# Tuning a minibinder against a MarR family transcriptional regulator

The target, a MarR family regulator from Mycobacteriales: MNSADVRARAREVRDIADSVRAVVWSLRRFGERQIGLEPLPHSEFEVIRTVSDHPSITVSDVARMLGLQPSNVSTTVRRLVDRGLIERSPDARDGRSVRLRLTPKATRHKKMIESVWVDGVREQLHAMTPDEVDLLVKAAPLFRRLASMT

The starting minibinder, 77 residues long: DEALEDAFDDRFLKRYREIRRSSRLGRRDGRGLIAAYARFRDSPEGDRLIRSILRSSRGNIEAAAERVVDLLLRRLR

Here is the predicted structure of the unmutated complex.
């Protein structure tokens, strides 16, 4: 691979990263305008997402996965319990630890937010050709792979 | 019943999308409907009312969802 090929690839990678970021920002703005629910602080959002992805996870496991102190996670969980978004249950294997899950309220809000995002994407796809839509459909698994970065 | 509530939420979201697309109701009329529904579903009064509407509709989820959408739209006007 020569220097021109390396530079062209570098520009293509930057364009992909910039384009993905632009889509994320557009979906966020669209969702905020359509939904009207108060957005969560970043720390609360991170915990909600982790619990959603790992039902029955413990505070210790959340702290480990997020690289946070268990006391900070406990404080955030308490706030989410107070907001009715997370509930605790005793760990059947260890009665001193608790397991976390989303409440029905949180699950409902998540479903509504996701439905709005899908609708926003659908509207944009209506302005595209069938071939362009097909390209994006085929690219969806690749975007999921990109999202696995930590 | 969580399955019944999920079906109700799905019917509401379907109707919300139809309202958003309709030129007569406009995107302006649909703004705030999600938040209004969320607040309604989060309240004890809303929960009781949904159960009452479902009973009177004999479990017809589509009819019940239409009644709730109509109620919320009137409150937003």
């Amino acid at each position: 691979m020569n220097s021109a090929d390396v530079r062209a690839r570098a520009r293509e990678v930057r364009d992909i990263a910039d384009s993905v970021r632009a889509v994320v920002w557009s979906l966020r703005r669209f969702g905020e305008r359509q939904i009207g629910l108060e957005p969560l602080p970043h720390s609360e959002f991170e915990v909600i997402r982790t619990v959603s992805d790992h039902p029955s996870i413990t505070v210790s496991d959340v702290a480990r996965m997020l690289g946070l102190q268990p006391s900070n996670v406990s404080t955030t969980v308490r706030r989410l319990v107070d907001r009715g978004l997370i509930e605790r249950s005793p760990d059947a294997r260890d009665g001193r630890s608790v397991r976390l899950r989303l409440t029905p309220k949180a699950t409902r809000h998540k479903k509504m937010i996701e439905s709005v995002w899908v609708d926003g994407v659908r509207e944009q796809l209506h302005a595209m050709t069938p071939d362009e839509v097909d390209l994006l459909v085929k690219a969806a698994p690749l975007f999921r792979r990109l999202a696995s970065m930590t | 019943d969580e399955a019944l509530e999920d079906a109700f939420d799905d019917r509401f979201l379907k109707r919300y999308r139809e309202i958003r697309r309709s030129s007569r109701l406009g995107r302006r009329d649909g703004r705030g409907l999600i938040a209004a529904y969320a607040r309604f579903r989060d309240s004890p009064e809303g929960d009781r009312l949904i159960r009452s509407i479902l009973r009177s509709s004999r479990g017809n989820i589509e009819a019940a969802a239409e009644r709730v959408v109509d109620l919320l739209l009137r409150r937003l006007r």

The site centers on a target helix that presents basic Arg108 and Lys111, nonpolar Met112 and Val116, and then acidic Asp119 and Glu123. Gln34 and Ile35, on another target helix, lie alongside. The binder meets this surface with its first two helices.

All structures and binding effects described here are computed, not measured. Each round mutates the best design so far, called the parent sequence, and is judged against it.

## Round 1: D9E+D10S

What happens if, on the binder's first helix, Asp9 lengthens to glutamate and Asp10 becomes serine?

Prediction: Computed binding goes down. In the parent sequence, Asp9 rests against target Arg108 and Asp10 forms a salt bridge with target Lys111. The variant cannot be placed reliably. Losing the charge pair is a plausible cause, but either mutation could be responsible.

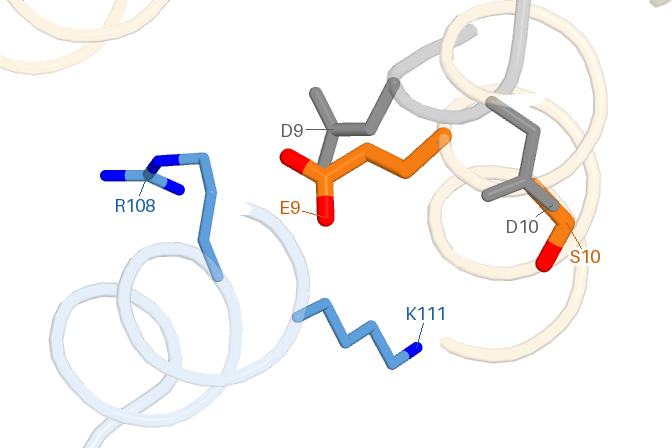
D9E+D10S beside target Arg108 and Lys111, with old side chains in gray, new ones in orange and target residues in blue. These views use one predicted model apiece and draw its polar contacts as dashes; a bond that most other predictions lack is treated as absent in the text.

## Round 2: Y16A

How does the binder respond when Tyr16, on helix 1, is trimmed to alanine?

Prediction: The variant ranks lower. Tyr16 hydrogen-bonds to target Gln34, and with alanine no dependable binding mode emerges. Hydroxyl and ring vanish together, so the cost may lie in lost bulk as much as in that bond.

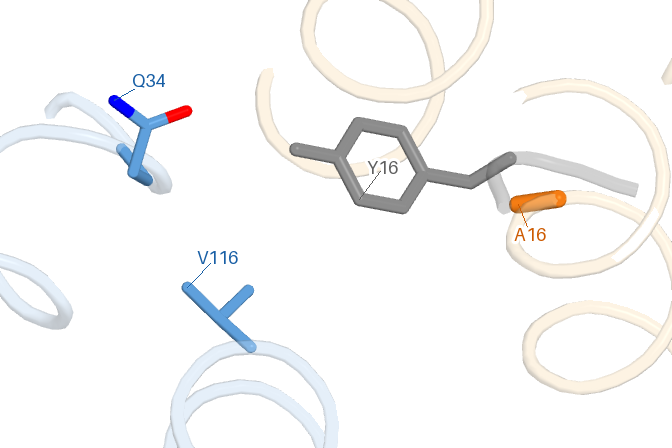
Y16A with target Gln34 and Val116.

## Round 3: R17H+A38Y

Suppose Arg17 on helix 1 becomes histidine and Ala38 on helix 2 becomes tyrosine. Which way does binding move?

Prediction: Predicted affinity decreases sharply. Arg17 hydrogen-bonds to target Ser115, near the like charge of target Arg122, while Ala38 touches target Leu37. The variant's placement is uncertain. A tyrosine ring may overfill the space at position 38, though its effect is not isolated.

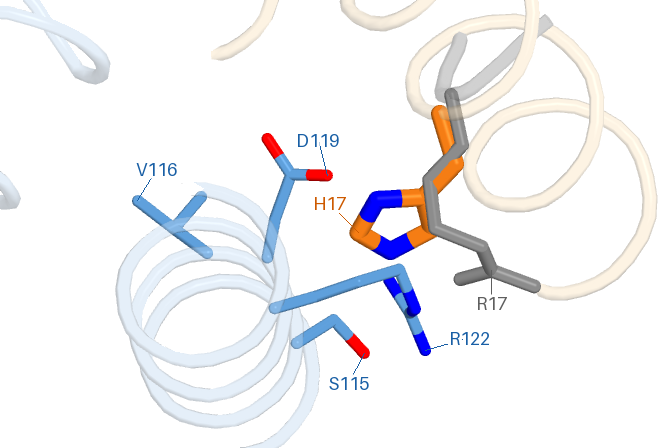
R17H among target Ser115, Val116, Asp119 and Arg122.

## Round 4: R27Y+A38V

What about valine for Ala38, together with tyrosine for Arg27, both on helix 2?

Prediction: The pair is predicted to strengthen binding, and this variant becomes the parent sequence. Arg27 has no lasting partner, whereas Tyr27 lies against target Glu123. Position 38 trades target Leu37 for Ile35 and Met112, nonpolar neighbors that should suit a compact branched side chain. Either mutation may supply the gain.

Elsewhere, binder Phe12 now meets target Met112, and binder Glu2 reaches target Pro104, close to the target's acidic Glu87. Binder Arg17 leaves the vicinity of target Arg122, while the bonds from binder Tyr16 and Arg20 to target Gln34 and Glu123, respectively, disappear.

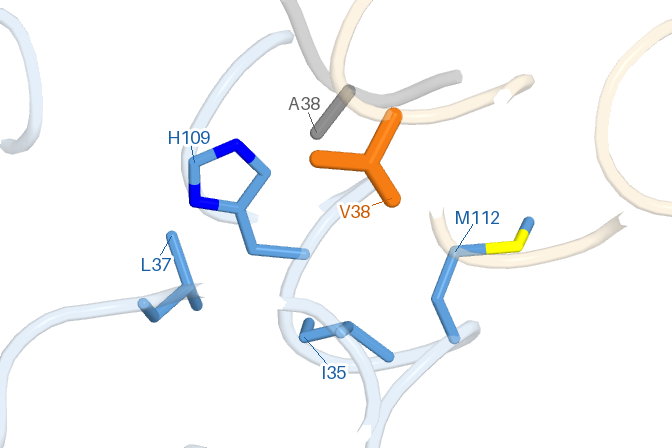
A38V with target Ile35, Leu37, His109 and Met112.

## Round 5: I34W+Y37A

What follows from redistributing bulk on helix 2, with tryptophan for Ile34 and alanine for Tyr37?

Prediction: The variant is far inferior by the score. Ile34 nestles against target Met112 and Val116, and Tyr37 covers target Arg108 and Met112. No convincing complex replaces this arrangement. Crowding by tryptophan, a gap left by alanine, or both could be to blame.

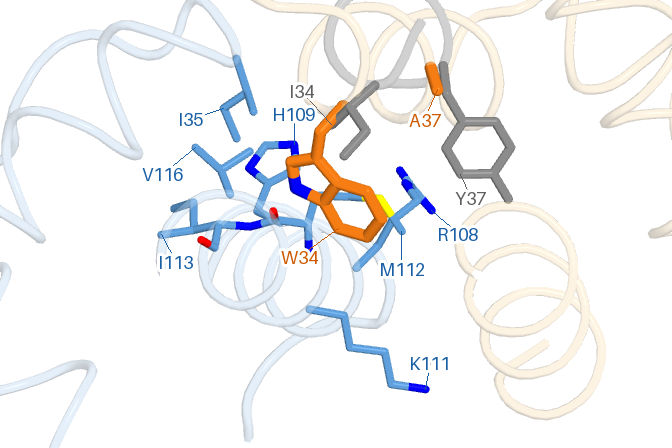
I34W+Y37A laid onto the parent sequence's pose, near target Ile35, Arg108, Met112 and Val116.

## Round 6: D10Q+D42L

What if two acids are neutralized, Asp10 on helix 1 to glutamine and Asp42 on helix 2 to leucine?

Prediction: Computed binding goes down steeply. Asp10 pairs with target Lys111, but Gln10 finds no stable partner. Asp42 bridges to target Arg108 and hydrogen-bonds to target His109, whereas Leu42 meets target Pro39 and Leu85 as the binder shifts. New salt bridges, including those from binder Glu2 and Asp9 to target Arg108, apparently fail to compensate.

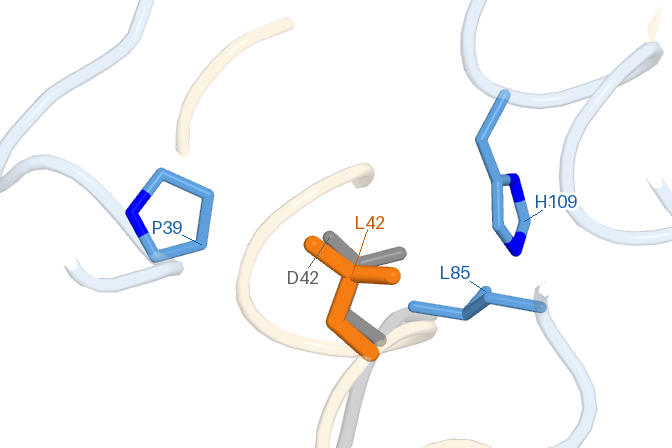
D42L near target Pro39, Leu85 and His109, with the old binder laid onto the new pose.

## Round 7: L13T+R41Y

How do threonine for Leu13 on helix 1 and tyrosine for Arg41 on helix 2 fare together?

Prediction: This design ranks far lower. Leu13 contacts target Lys111 and Met112, and Arg41 lies against target Arg108 despite their shared charge. The variant has no trustworthy pose. Smaller, more polar threonine may cover the methionine poorly, or the rigid tyrosine may not fit.

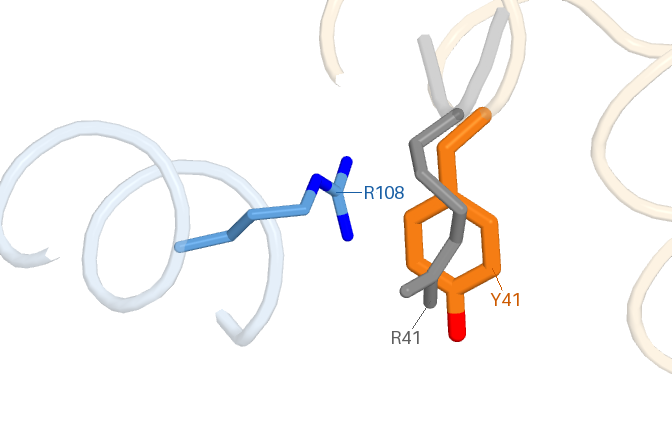
R41Y laid onto the parent sequence's pose beside target Arg108.

## Round 8: R41M

And if Arg41 alone changes, this time to methionine?

Prediction: Predicted affinity increases, and R41M is carried forward. Met41 keeps the contact with target Arg108 without bringing a positive charge, which probably relieves repulsion. That arginine also gains salt bridges to binder Glu5 and Asp9, and Glu5 settles against target Pro104.

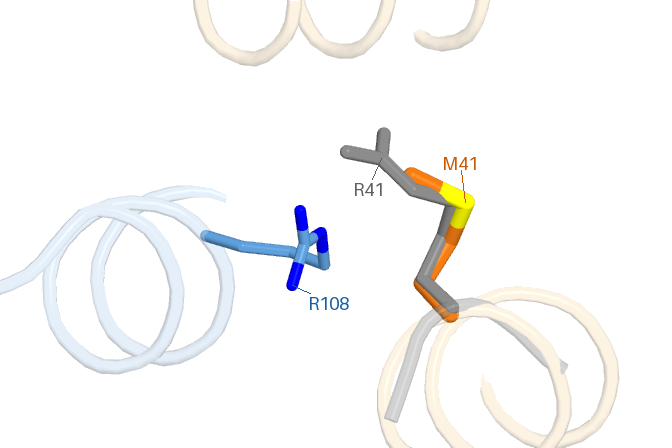
R41M beside target Arg108.

## Round 9: D9R

What does reversing a charge on helix 1, from Asp9 to arginine, do?

Prediction: It is predicted to weaken binding. Asp9 forms a salt bridge with target Arg108, while Arg9 instead leans on target Lys111 and Met112. The binder moves, and its Glu2 and Glu5 leave target Pro104. This basic stretch of the target seems to prefer an acid opposite it.

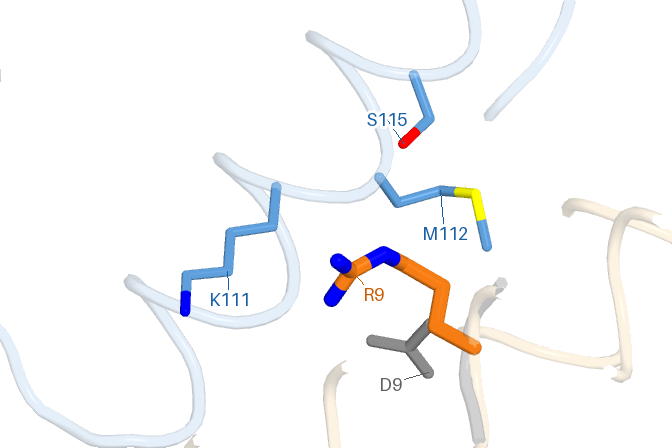
D9R near target Lys111, Met112 and Ser115, with the old binder laid onto the new pose.

## Round 10: E2K+D9H

Staying on helix 1, what comes of lysine for Glu2 and histidine for Asp9?

Prediction: Predicted affinity decreases greatly. In the parent sequence, Glu2 pairs with target Arg101 and Asp9 with target Arg108. The new contacts cannot be read with confidence, but removing two acids and adding a base plausibly works against this largely positive surface.

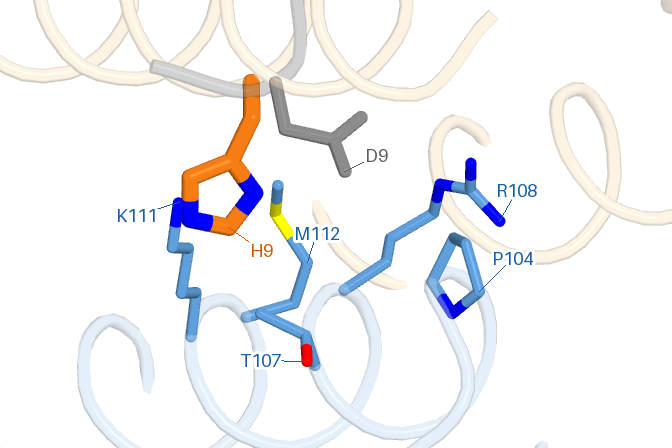
D9H laid onto the parent sequence's pose, near target Pro104, Arg108, Lys111 and Met112.

## Round 11: F12S+Y27D

What if two aromatic residues give way to small polar ones, serine for Phe12 and aspartate for Tyr27?

Prediction: The result ranks much lower. Phe12, on helix 1, touches target Met112, and Tyr27, on helix 2, now spreads across target Asp119, Gly120 and Glu123. No clear binding geometry remains. Serine would give up nonpolar contact, and aspartate would face two acids; both may contribute.

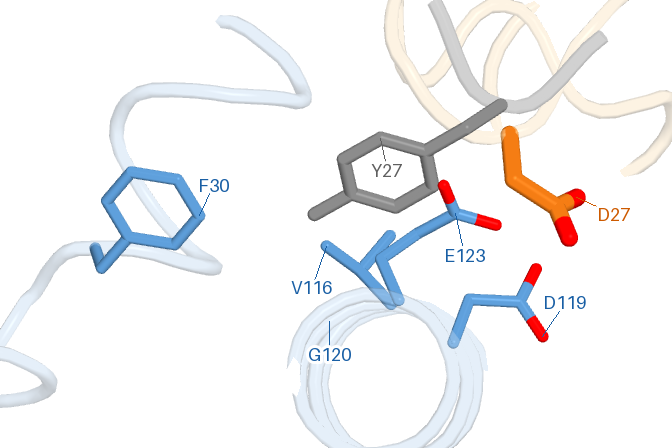
Y27D laid onto the parent sequence's pose, near target Asp119, Gly120 and Glu123.

## Round 12: E2Q+R31I

How does binding respond to glutamine for Glu2 on helix 1 and isoleucine for Arg31 on helix 2?

Prediction: Computed binding goes up, and both mutations join the parent sequence. Gln2 stays on target Pro104 and hydrogen-bonds to target Thr107, shedding both the salt bridge to target Arg101 and the like-charge encounter with target Glu87. Ile31 loses the arginine's hydrogen bond to target Gln34 but still contacts that residue and target Val116. Less repulsion or better nonpolar packing could explain the gain, and the two are not separated.

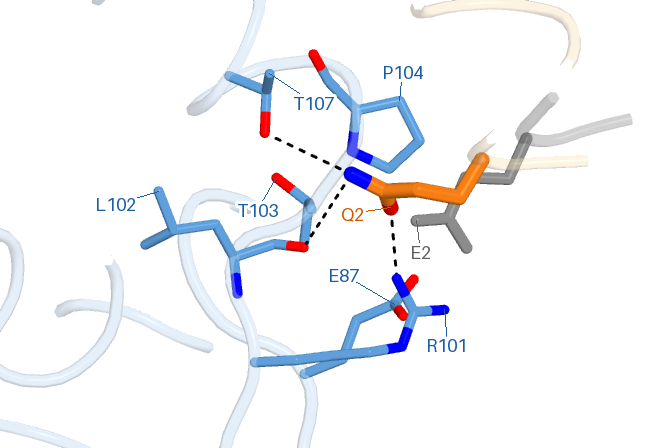
E2Q with target Glu87, Arg101, Pro104 and Thr107.

## Round 13: F12L+D42Y

What happens with leucine for Phe12 on helix 1 and tyrosine for Asp42 on helix 2?

Prediction: The pair is predicted to weaken binding severely. Phe12 sits against target Met112, while Asp42 engages target Lys105, Arg108 and His109. The variant's position on the target is unresolved. Like leucine earlier, tyrosine cannot make the salt bridge at position 42, although losing the Phe12 ring may also matter.

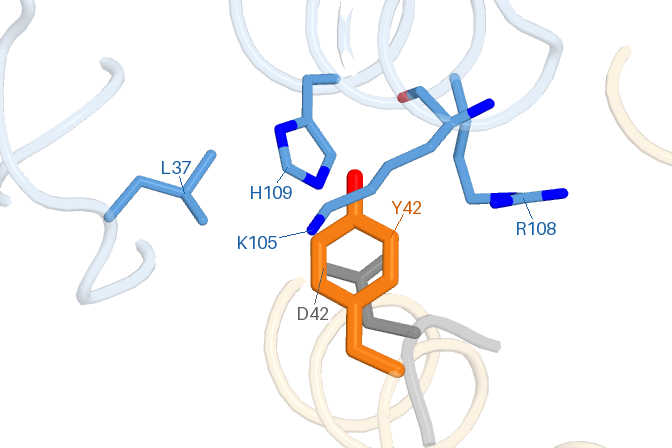
D42Y laid onto the parent sequence's pose, near target Leu37, Lys105, Arg108 and His109.

## Round 14: A35V

What is the effect of enlarging Ala35, on helix 2, to valine?

Prediction: The variant is inferior by the score. Ala35 fits against target Ile35, whereas Val35 only grazes target Gln34 and Ile35. The added bulk buys no packing, and valine's weaker preference for helices may add a cost.

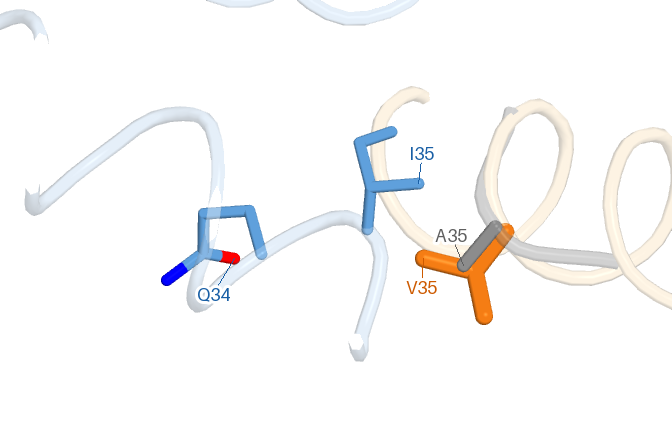
A35V beside target Gln34 and Ile35.

## Round 15: D6S+S52A

Where does the design land with serine for Asp6 on helix 1 and alanine for Ser52 on helix 3?

Prediction: It ranks about level, and the parent sequence stays. Ser6 preserves the backbone hydrogen bond with target Lys111 and adds another hydrogen bond to it, with no evident benefit. Position 52 makes no persistent target contact in either form.

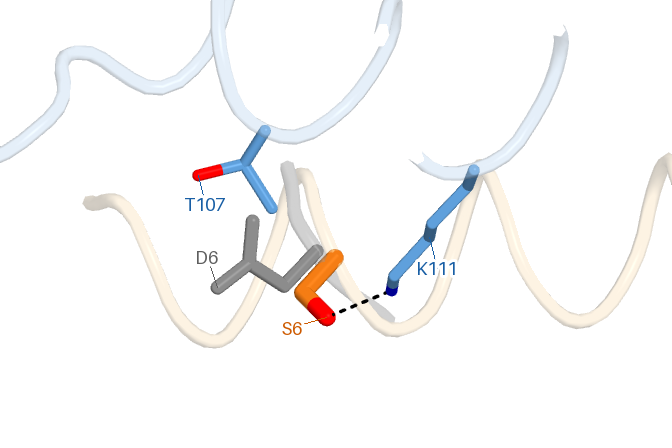
D6S with target Thr107 and Lys111.

## Round 16: E5H

What if Glu5 on helix 1 becomes histidine?

Prediction: Predicted affinity is essentially unchanged, and the mutation is not kept. His5 retains the contact with target Pro104 but loses the salt bridge to target Arg108. That bridge may be dispensable because binder Asp9 and Asp42 also pair with this arginine.

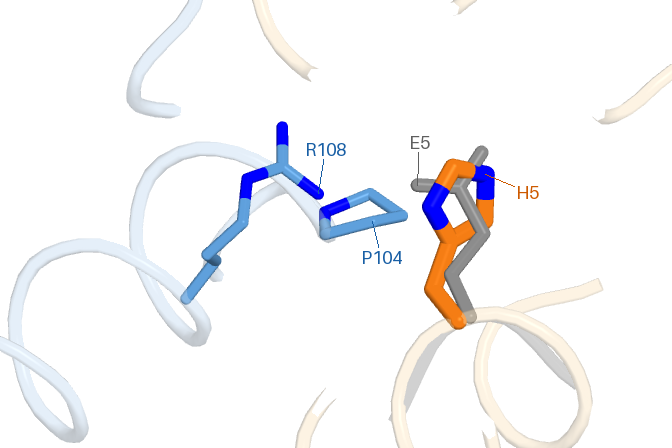
E5H with target Pro104 and Arg108.

## The resulting design: E2Q+R27Y+R31I+A38V+R41M

The best design overall: DQALEDAFDDRFLKRYREIRRSSRLGYRDGIGLIAAYVRFMDSPEGDRLIRSILRSSRGNIEAAAERVVDLLLRRLR

It combines the mutations of rounds 4, 8 and 12, ranks far higher than the start, and has a confidently predicted interface.

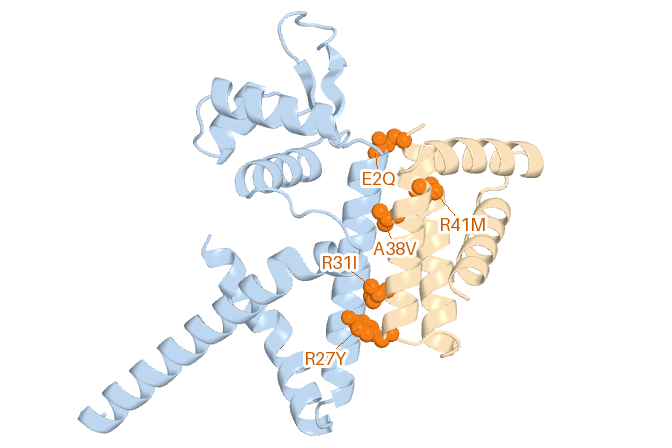
The whole final complex, with the target in pale blue, the binder in pale orange and the side chains changed by E2Q+R27Y+R31I+A38V+R41M as orange spheres.

## What this target wants from a binder

The predictions favor a nonpolar center around target Met112, built from binder Phe12, Leu13, Ile34, Tyr37 and Val38, with Ile31 extending it to target Val116. Size appears to matter: alanine is preferred to valine at binder position 35, and designs carrying large rings at 34 or 38 rank far lower, though each bears a second mutation. Toward the acidic end of the site, the favored design uses Tyr16 and Tyr27 against target Asp119, which also pairs with binder Arg20.

Facing target Arg108 and Lys111, the predictions favor aspartates at binder positions 9, 10 and 42, with the most direct evidence at 9. They also favor neutral, flexible methionine over arginine at 41. At the rim, neutral polar Gln2 belongs to the best design, while positions 5 and 6 tolerate the substitutions tried.

The changes to avoid, by these predictions, are positive charge near target Arg108 and, less certainly, an acid facing target Asp119 and Glu123 or smaller side chains in place of the large ones covering target Met112.